Mutating an antibody Fv against a saposin B-type protein

The target is the Saposin B-type domain-containing protein of Mesorhabditis belari.

Target sequence: MKLLVAAVATLAVVFAQTYRPVDPCQLCDYIINQALHHINRGFTEDQLQKELVSDCQSLQRAYGPDVVQNCIDGVNANIDTIYNDLKAGKHPQAVCYDLGQCSNPNDPTGTYPTHHPKFLRK

Starting Fv, numbered sequentially along each chain: VH: EVQLVESGGGVVQPGGSLRLSCVASGFSSSNLDMNWVRQAPGKGLEWVAFVLSFLNEKYYAESVRGRFTISRDDSKNTVFLQMDSLRPEDTAIYYCAKEKYYHEDGSGSYTMGHWGQGTLVTVSS VL: QSALTQPASVSGSPGQSITISCTGTSSDVGGATIDSWYRQHPGEAPKAIIFDVSKRPSGISNRFSGSKFGNTASLTISGLQAEDEADYYCAALTSSQERLFGGGTKVTVL

Predicted structure:
């Protein structure tokens, strides 16, 4: 019994890093606001896609590889919609509502919703 | 071609305050995910603080927690380190070091890939 | 006192290979992962030379290679040249998002 407890304590020291949970709406809001910033600097759709992948990768340190991969997959699958909607003047929150990441499409001020959606789109 | 320029270093007495600035420029950077790293004279590197643009999250070394505050001003492409209650052991060259994310092979890798040339902080009576 | 242990110095002759070790303990930071190496020439800022254990940033010679086995990371410099004379630091990230550096290794080219 005591040896088993010591062995478990040793194994616990080698546990992987604990990652923070992510709110899909907050993540989408971040990514789409970054996209708007890039578009306003004159990025093409291809340049935007590459930069948004880099923005997803910034989450690796605290949120871990699964969140990063889901973010990248969402960007790659939706890049045409993201680019065209933002070029057409759609607000980031409305883009995130249409992507299923947020539950309130009508926040024109950019203030943060109090409602929390379930998961990143996929 | 990211360039980082630190400023705000100087000589201050123990218990004093300084505010360091790190101004970023370059077309390849989209956010200010920035580290502060210090190096005491003749000593090794010591990580001090990090700010993540996502949710403005802030992280500190235990040696500075409660005394130093990292912050961002995206409109000026600037990251700050407010240093309060300074001690002689805070004497160092302070570097800002921007997080660089790698995706050449599709992995989510990162390192402190862009560094400024540093600003000297001396805390002495 | 660093949670990551490096030798204080390593030396070699031009053309030889040298290896710098970096060892963490499982008890020091709750499973910190040694993943990167930085080179610092005298009077200059550090420069990343290895990330993600074994990958090289653009512009870093393939003479630099990294590996890890258990809690020990290794940096190998093959074909040692005078310009390799510098201080070298390993680095790790903790579960609390703190970055740790080793104490540094001075490389001397004889």
């Amino acid at each position: 019994m005591k040896l088993l407890v010591a062995a478990v304590a040793t194994l616990a020291v080698v546990f992987a890093q604990t990652y923070r949970p992510v709110d899909p709406c907050q993540l989408c809001d971040y990514i789409i606001n970054q996209a708007l910033h890039h578009i306003n600097r004159g990025f093409t759709e291809d340049q935007l896609q590459k930069e948004l992948v880099s923005d997803c990768q910034s989450l690796q340190r605290a949120y871990g590889p699964d969140v990063v991969q889901n973010c990248i997959d969402g960007v790659n699958a939706n890049i045409d919609t993201i680019y065209n909607d933002l070029k057409a003047g759609k607000h980031p929150q409305a883009v995130c509502y249409d992507l299923g990441q947020c539950s309130n499409p009508n926040d024109p001020t950019g203030t943060y919703p109090t409602h929390h959606p379930k998961f990143l789109r996929k | 071609e990211v360039q980082l320029v630190e400023s705000g270093g100087g000589v201050v007495q123990p218990g004093g305050s300084l505010r360091l600035s790190c101004v970023a420029s370059g077309f390849s950077s989209s956010n200010l995910d920035m580290n502060w790293v210090r190096q005491a004279p003749g000593k090794g590197l010591e990580w001090v603080a990090f700010v993540l643009s996502f949710l403005n999250e802030k992280y500190y070394a235990e040696s500075v927690r409660g005394r130093f505050t990292i912050s961002r001003d995206d409109s000026k492409n600037t990251v700050f380190l407010q240093m309060d209650s300074l001690r002689p052991e805070d004497t160092a060259i302070y570097y800002c070091a921007k997080e660089k994310y790698y995706h050449e092979d599709g992995s989510g890798s990162y390192t402190m890939g862009h560094w400024g040339q540093g600003t000297l902080v001396t805390v002495s009576s | 006192q660093s949670a990551l242990t490096q030798p204080a110095s390593v030396s070699g002759s031009p053309g030889q290979s040298i290896t710098i070790s970096c060892t963490g303990t499982s008890s020091d930071v709750g499973g910190a992962t040694i993943d990167s190496w930085y080179r610092q020439h005298p009077g200059e800022a550090p420069k990343a030379i290895i990330f993600d254990v074994s990958k090289r940033p653009s512009g870093i010679s393939n003479r630099f290679s990294g590996s890890k086995f258990g809690n020990t990371a290794s940096l190998t410099i093959s074909g040692l040249q005078a310009e390799d004379e510098a201080d070298y630091y390993c680095a790790a990230l903790t579960s609390s998002q703190e970055r740790l550096f080793g104490g540094g290794t001075k490389v001397t080219v004889l």

Every structure and outcome here comes from computer prediction, not from laboratory measurement.

1. Problem: What do VH Leu55→Ile and Glu57→Asp do to the starting design? Solution: The mutant ranks lower and is dropped. Ile55 still rests against target Gln26, and Asp57 keeps the salt bridge to target Arg20 and the hydrogen bond to target Tyr63. The contacts leave the decline unexplained.

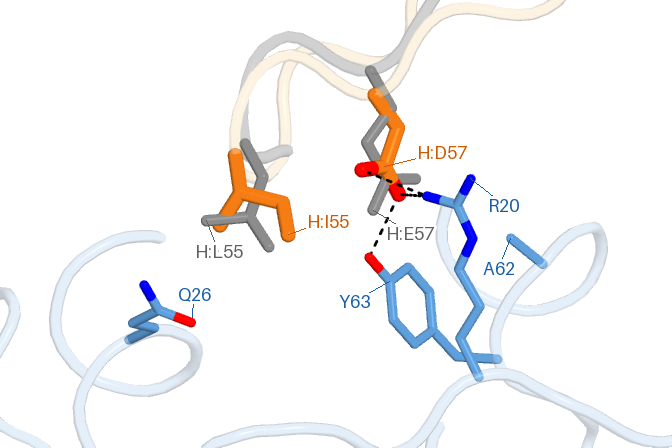
VH Leu55→Ile and Glu57→Asp near target Arg20, Gln26 and Tyr63, with old side chains gray, new ones orange and target residues blue. Throughout, dashed lines are the polar contacts of just the one model drawn; the discussion ignores those that don't recur across predictions.

2. Problem: How do VH Tyr59→Phe and VL Glu98→Asp fare? Solution: The ranking hardly moves, and neither is kept. Lacking a hydroxyl, Phe59 trades a hydrogen bond to target Arg20 for packing, which may compensate. Asp98 loses only a glancing contact with target Arg61.

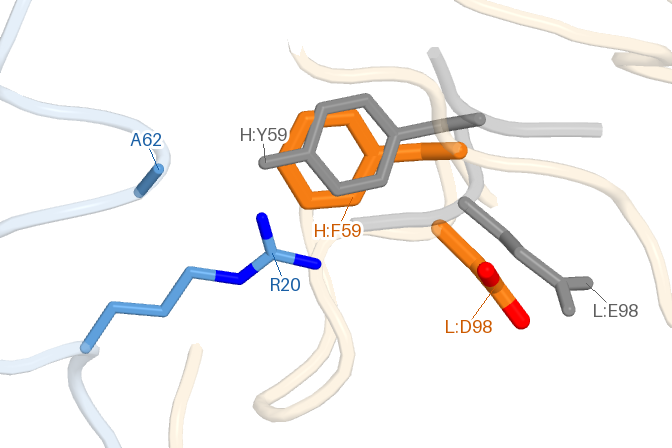
VH Tyr59→Phe and VL Glu98→Asp, with target Arg20 and Ala62.

3. Problem: What follows from VH Ser30→Lys and Phe50→Leu? Solution: This is a far poorer predicted binder. Position 30 gives up its hydrogen bond to target Glu51 and lies against target His37 instead. Leu50 scarcely reaches target Arg61, which the phenylalanine pressed against. Aromatic rings suit arginine's flat, charged end, but either mutation could be responsible.

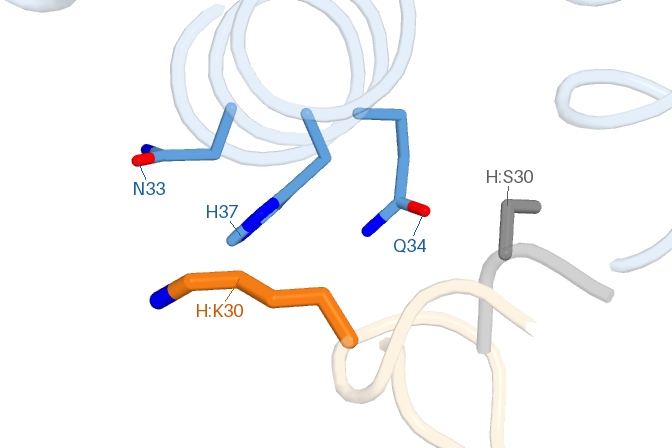
VH Ser30→Lys near target Gln34 and His37, with the old binder laid onto the new pose.

4. Problem: What about VH Tyr101→Leu with VL Arg99→Glu? Solution: The mutant ranks about level, so the starting design remains the current lead. Leu101 loses tyrosine's packing against target Gln57 and Ser58, while Glu99 removes a positive charge beside target Arg61. Reduced repulsion may offset the lost packing.

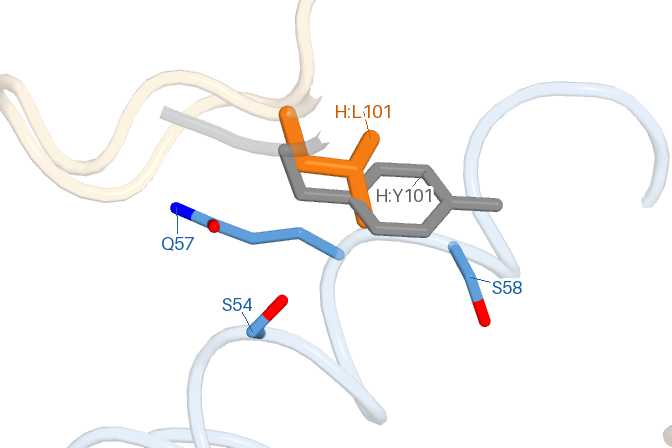
VH Tyr101→Leu beside target Ser54, Gln57 and Ser58.

5. Problem: How does VH Asp33→Ile combine with Phe50→Leu? Solution: The pair ranks far lower. Asp33 originally grazes target Ser58 and Phe50 sits against target Arg61, but the mutant cannot be placed reliably, so its contacts are unknown. A second large drop involving Leu50 suggests that the ring matters, without isolating it.

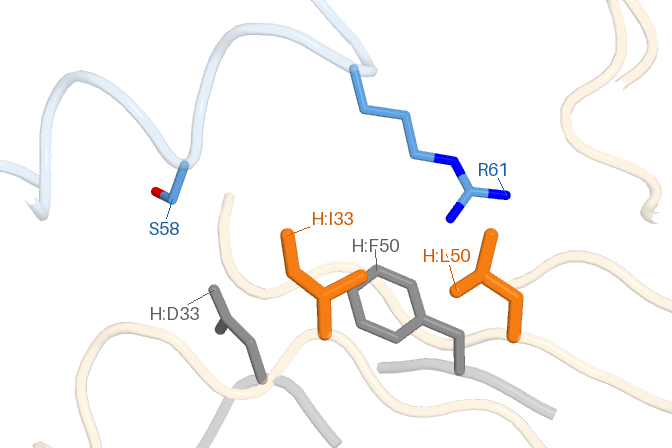
VH Asp33→Ile and Phe50→Leu, with target Ser58 and Arg61.

6. Problem: Where do VH Ser28→Thr and Ser107→His leave the design? Solution: It is a better predicted binder and becomes the current lead. Thr28 brushes target Arg41 and Glu51, where serine brushed only the latter. Position 107 has no stable target contact before or after. Such faint contacts do not explain the gain.

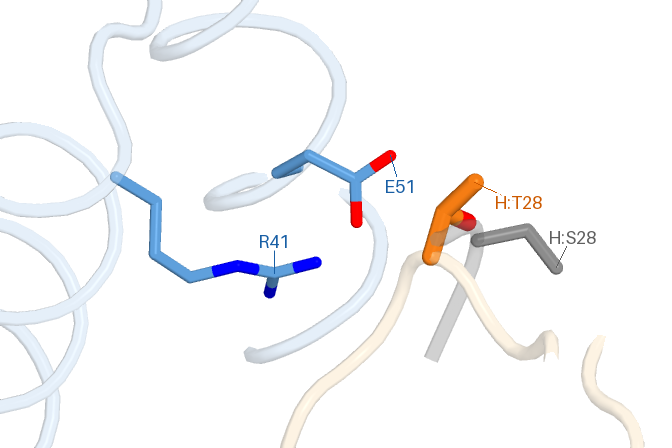
VH Ser28→Thr near target Arg41 and Glu51.

7. Problem: What is the effect of VH Leu52→Tyr and Gly108→Asn? Solution: The mutant ranks lower than the current lead. Leu52 rests on target Ser58, whereas tyrosine also covers target Arg61, Ala62 and Tyr63 and hydrogen-bonds to the target backbone. Asn108 meets target Gln60 more fully than glycine did. However, VH Glu57 stops packing against target Tyr63, so the added bulk may disturb its neighbours.

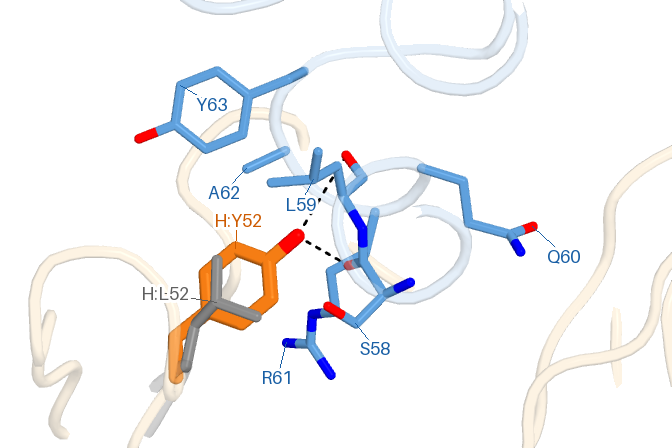
VH Leu52→Tyr beside target Ser58 through Tyr63.

8. Problem: What happens with VH Ser29→Gly and Ser109→Gly? Solution: The mutant ranks higher, and both glycines join the current lead. The serines made little or no contact, whereas the backbones of Gly29 and Gly109 hydrogen-bond to target Glu51 and Gln60, respectively. Glycine's flexibility may let both loops settle against the target.

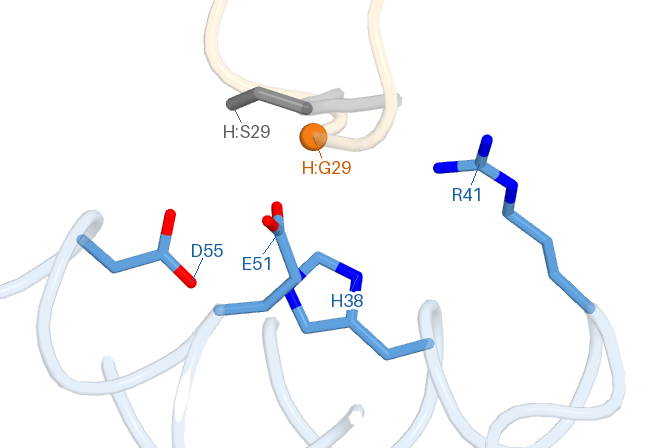
VH Ser29→Gly with target His38, Arg41, Glu51 and Asp55.

9. Problem: How do VH Ser30→Ala and Tyr110→Phe, each removing a hydroxyl, compare? Solution: They give a poorer predicted binder. Ala30 cannot make the hydrogen bond that Ser30 now forms with target Gln34, and VH Thr28 loses the bonds it has acquired to target Arg41 and Glu51. Phe110 preserves the packing against target Gln60 and Arg61, making position 30 the likelier cause.

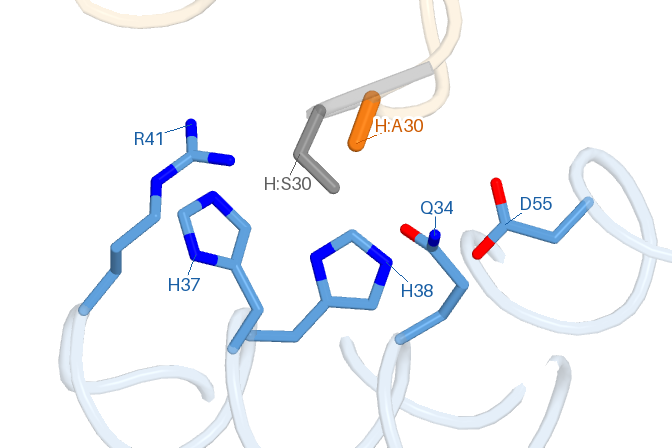
VH Ser30→Ala near target Gln34, His38, Arg41 and Asp55.

10. Problem: What comes of VH Ser53→Met and His103→Tyr? Solution: A better predicted binder results, and it takes over as the current lead. Met53 lies against target Tyr30, which serine hardly reached. Tyr103 keeps histidine's contacts with target Gln57 and Ile72, adds target Val68 and Gln69, and hydrogen-bonds to that glutamine and the backbone of target Pro65. Both larger side chains plausibly fill unused space.

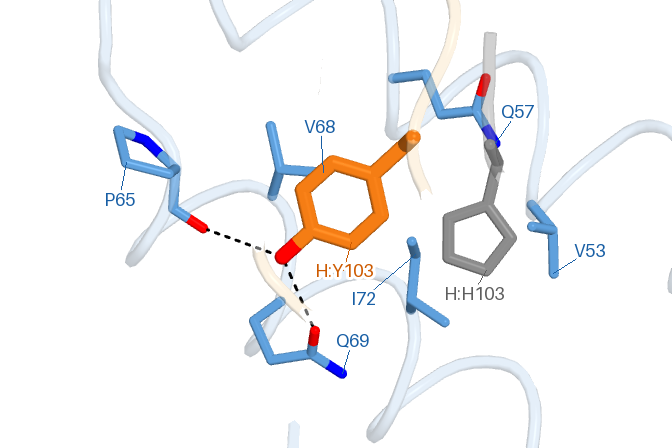
VH His103→Tyr among target Gln57, Pro65, Val68, Gln69 and Ile72.

11. Problem: How does the design respond to VH Ser30→Ile and Phe54→Asn? Solution: It ranks far lower, and no dependable complex emerges. In the current lead, Phe54 nestles among target Val22, Gln26, Leu27, Tyr30, Leu59 and Tyr63. Small, polar asparagine probably suits this largely hydrophobic patch badly, though Ile30 also lacks the hydroxyl that bonds to target Gln34.

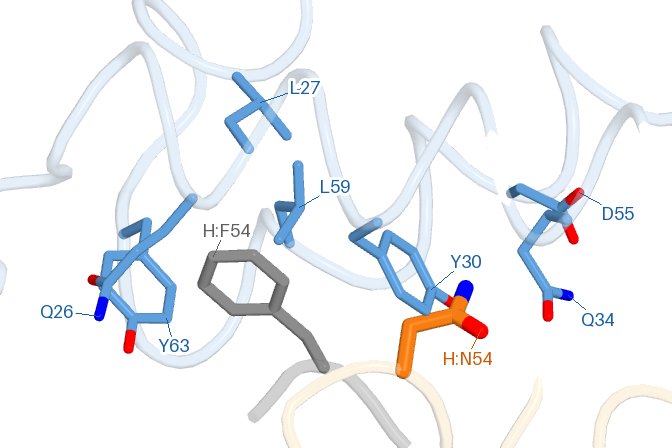
VH Phe54→Asn near target Leu27, Tyr30, Leu59 and Tyr63, with the mutant laid onto the earlier design's pose.

12. Problem: What do VH Gly29→Ser and Leu55→Gln bring? Solution: The mutant is a poorer predicted binder. Gln55 keeps leucine's packing against target Gln26 and adds a hydrogen bond. Ser29, however, loses glycine's backbone bond, now made to target Arg41, and VH Tyr103 loses its bond to target Pro65. This fits a preference for glycine at 29 without proving it.

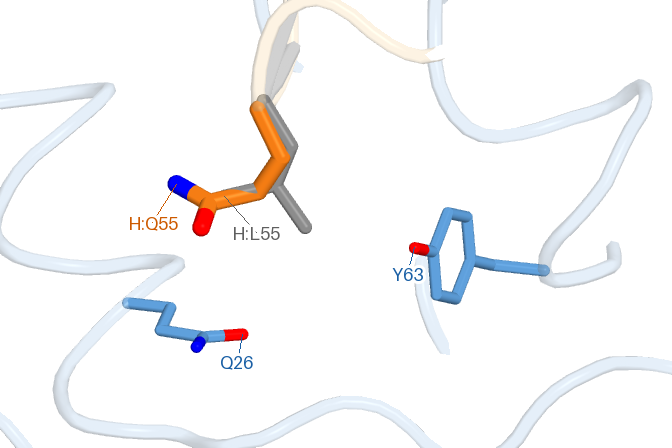
VH Leu55→Gln beside target Gln26 and Tyr63.

13. Problem: Where does VH Met53→Ser with VL Gln97→Asn rank? Solution: It ranks lower, so the current lead stands. Ser53 gives up the close contact with target Tyr30. The shorter Asn97 retains most of glutamine's contacts but loses the hydrogen bond to the backbone of target Arg61. Reach may matter at either position.

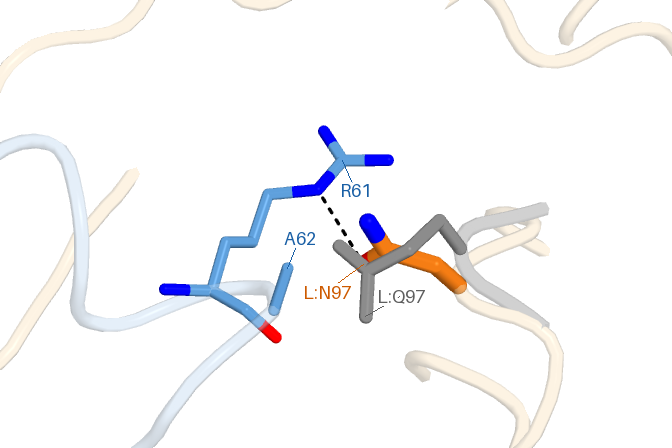
VL Gln97→Asn beside target Arg61 and Ala62.

14. Problem: What results from VH Ser30→Glu and Tyr101→Thr? Solution: The pair makes a far poorer predicted binder. Glu30 loses the bond to target Gln34 and brings a possibly repulsive charge near target Glu51, while VH Thr28 and Gly29 lose their hydrogen bonds. Tyr101 spans target Gln57, Ser58, Gln60 and Arg61, but threonine reaches only the first. Both losses may contribute.

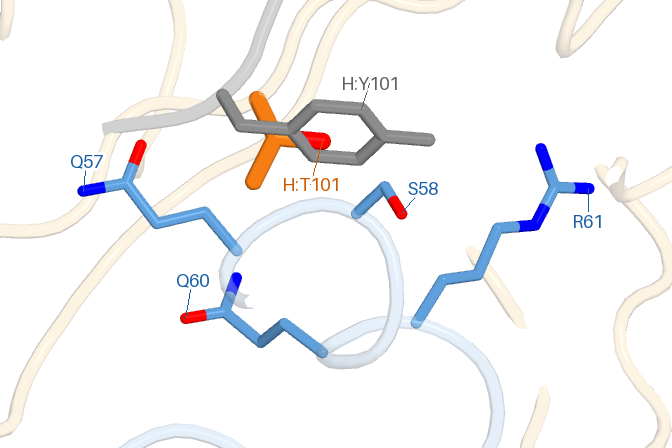
VH Tyr101→Thr with target Gln57, Ser58, Gln60 and Arg61.

The best design is mutant 10, a far better predicted binder than the start, with a confidently modelled interface. It carries VH Ser28→Thr, Ser29→Gly, Ser53→Met, His103→Tyr, Ser107→His and Ser109→Gly.

Final sequence: VH: EVQLVESGGGVVQPGGSLRLSCVASGFTGSNLDMNWVRQAPGKGLEWVAFVLMFLNEKYYAESVRGRFTISRDDSKNTVFLQMDSLRPEDTAIYYCAKEKYYYEDGHGGYTMGHWGQGTLVTVSS VL: QSALTQPASVSGSPGQSITISCTGTSSDVGGATIDSWYRQHPGEAPKAIIFDVSKRPSGISNRFSGSKFGNTASLTISGLQAEDEADYYCAALTSSQERLFGGGTKVTVL

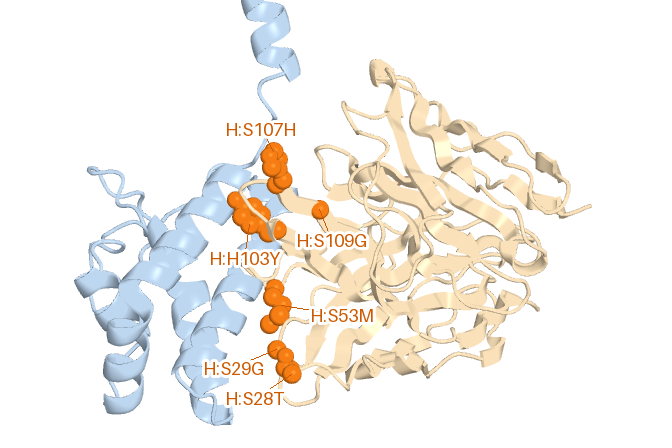
The final complex, with the target pale blue, the binder pale orange and side chains that differ from the start as orange spheres.

Because mutations come in pairs, preferences at single positions are inferences. The predictions favor large aromatic or hydrophobic side chains against the target's helices: VH Phe54 in the patch around target Leu27 and Leu59, VH Met53 on target Tyr30, and VH Tyr103 beside target Val68 and Ile72. Target Arg61 is a hub, surrounded by VH Phe50, Tyr101 and Tyr110, salt-bridged to VH Glu99 and hydrogen-bonded to VL Gln97.

They also favor small residues that hydrogen-bond through side chain or backbone: VH Thr28, Gly29, Ser30 and Gly109. They argue against replacing VH Ser30, removing the rings at VH 50 or 54, or putting bulky tyrosine at VH 52, where extra contacts accompany a lower rank.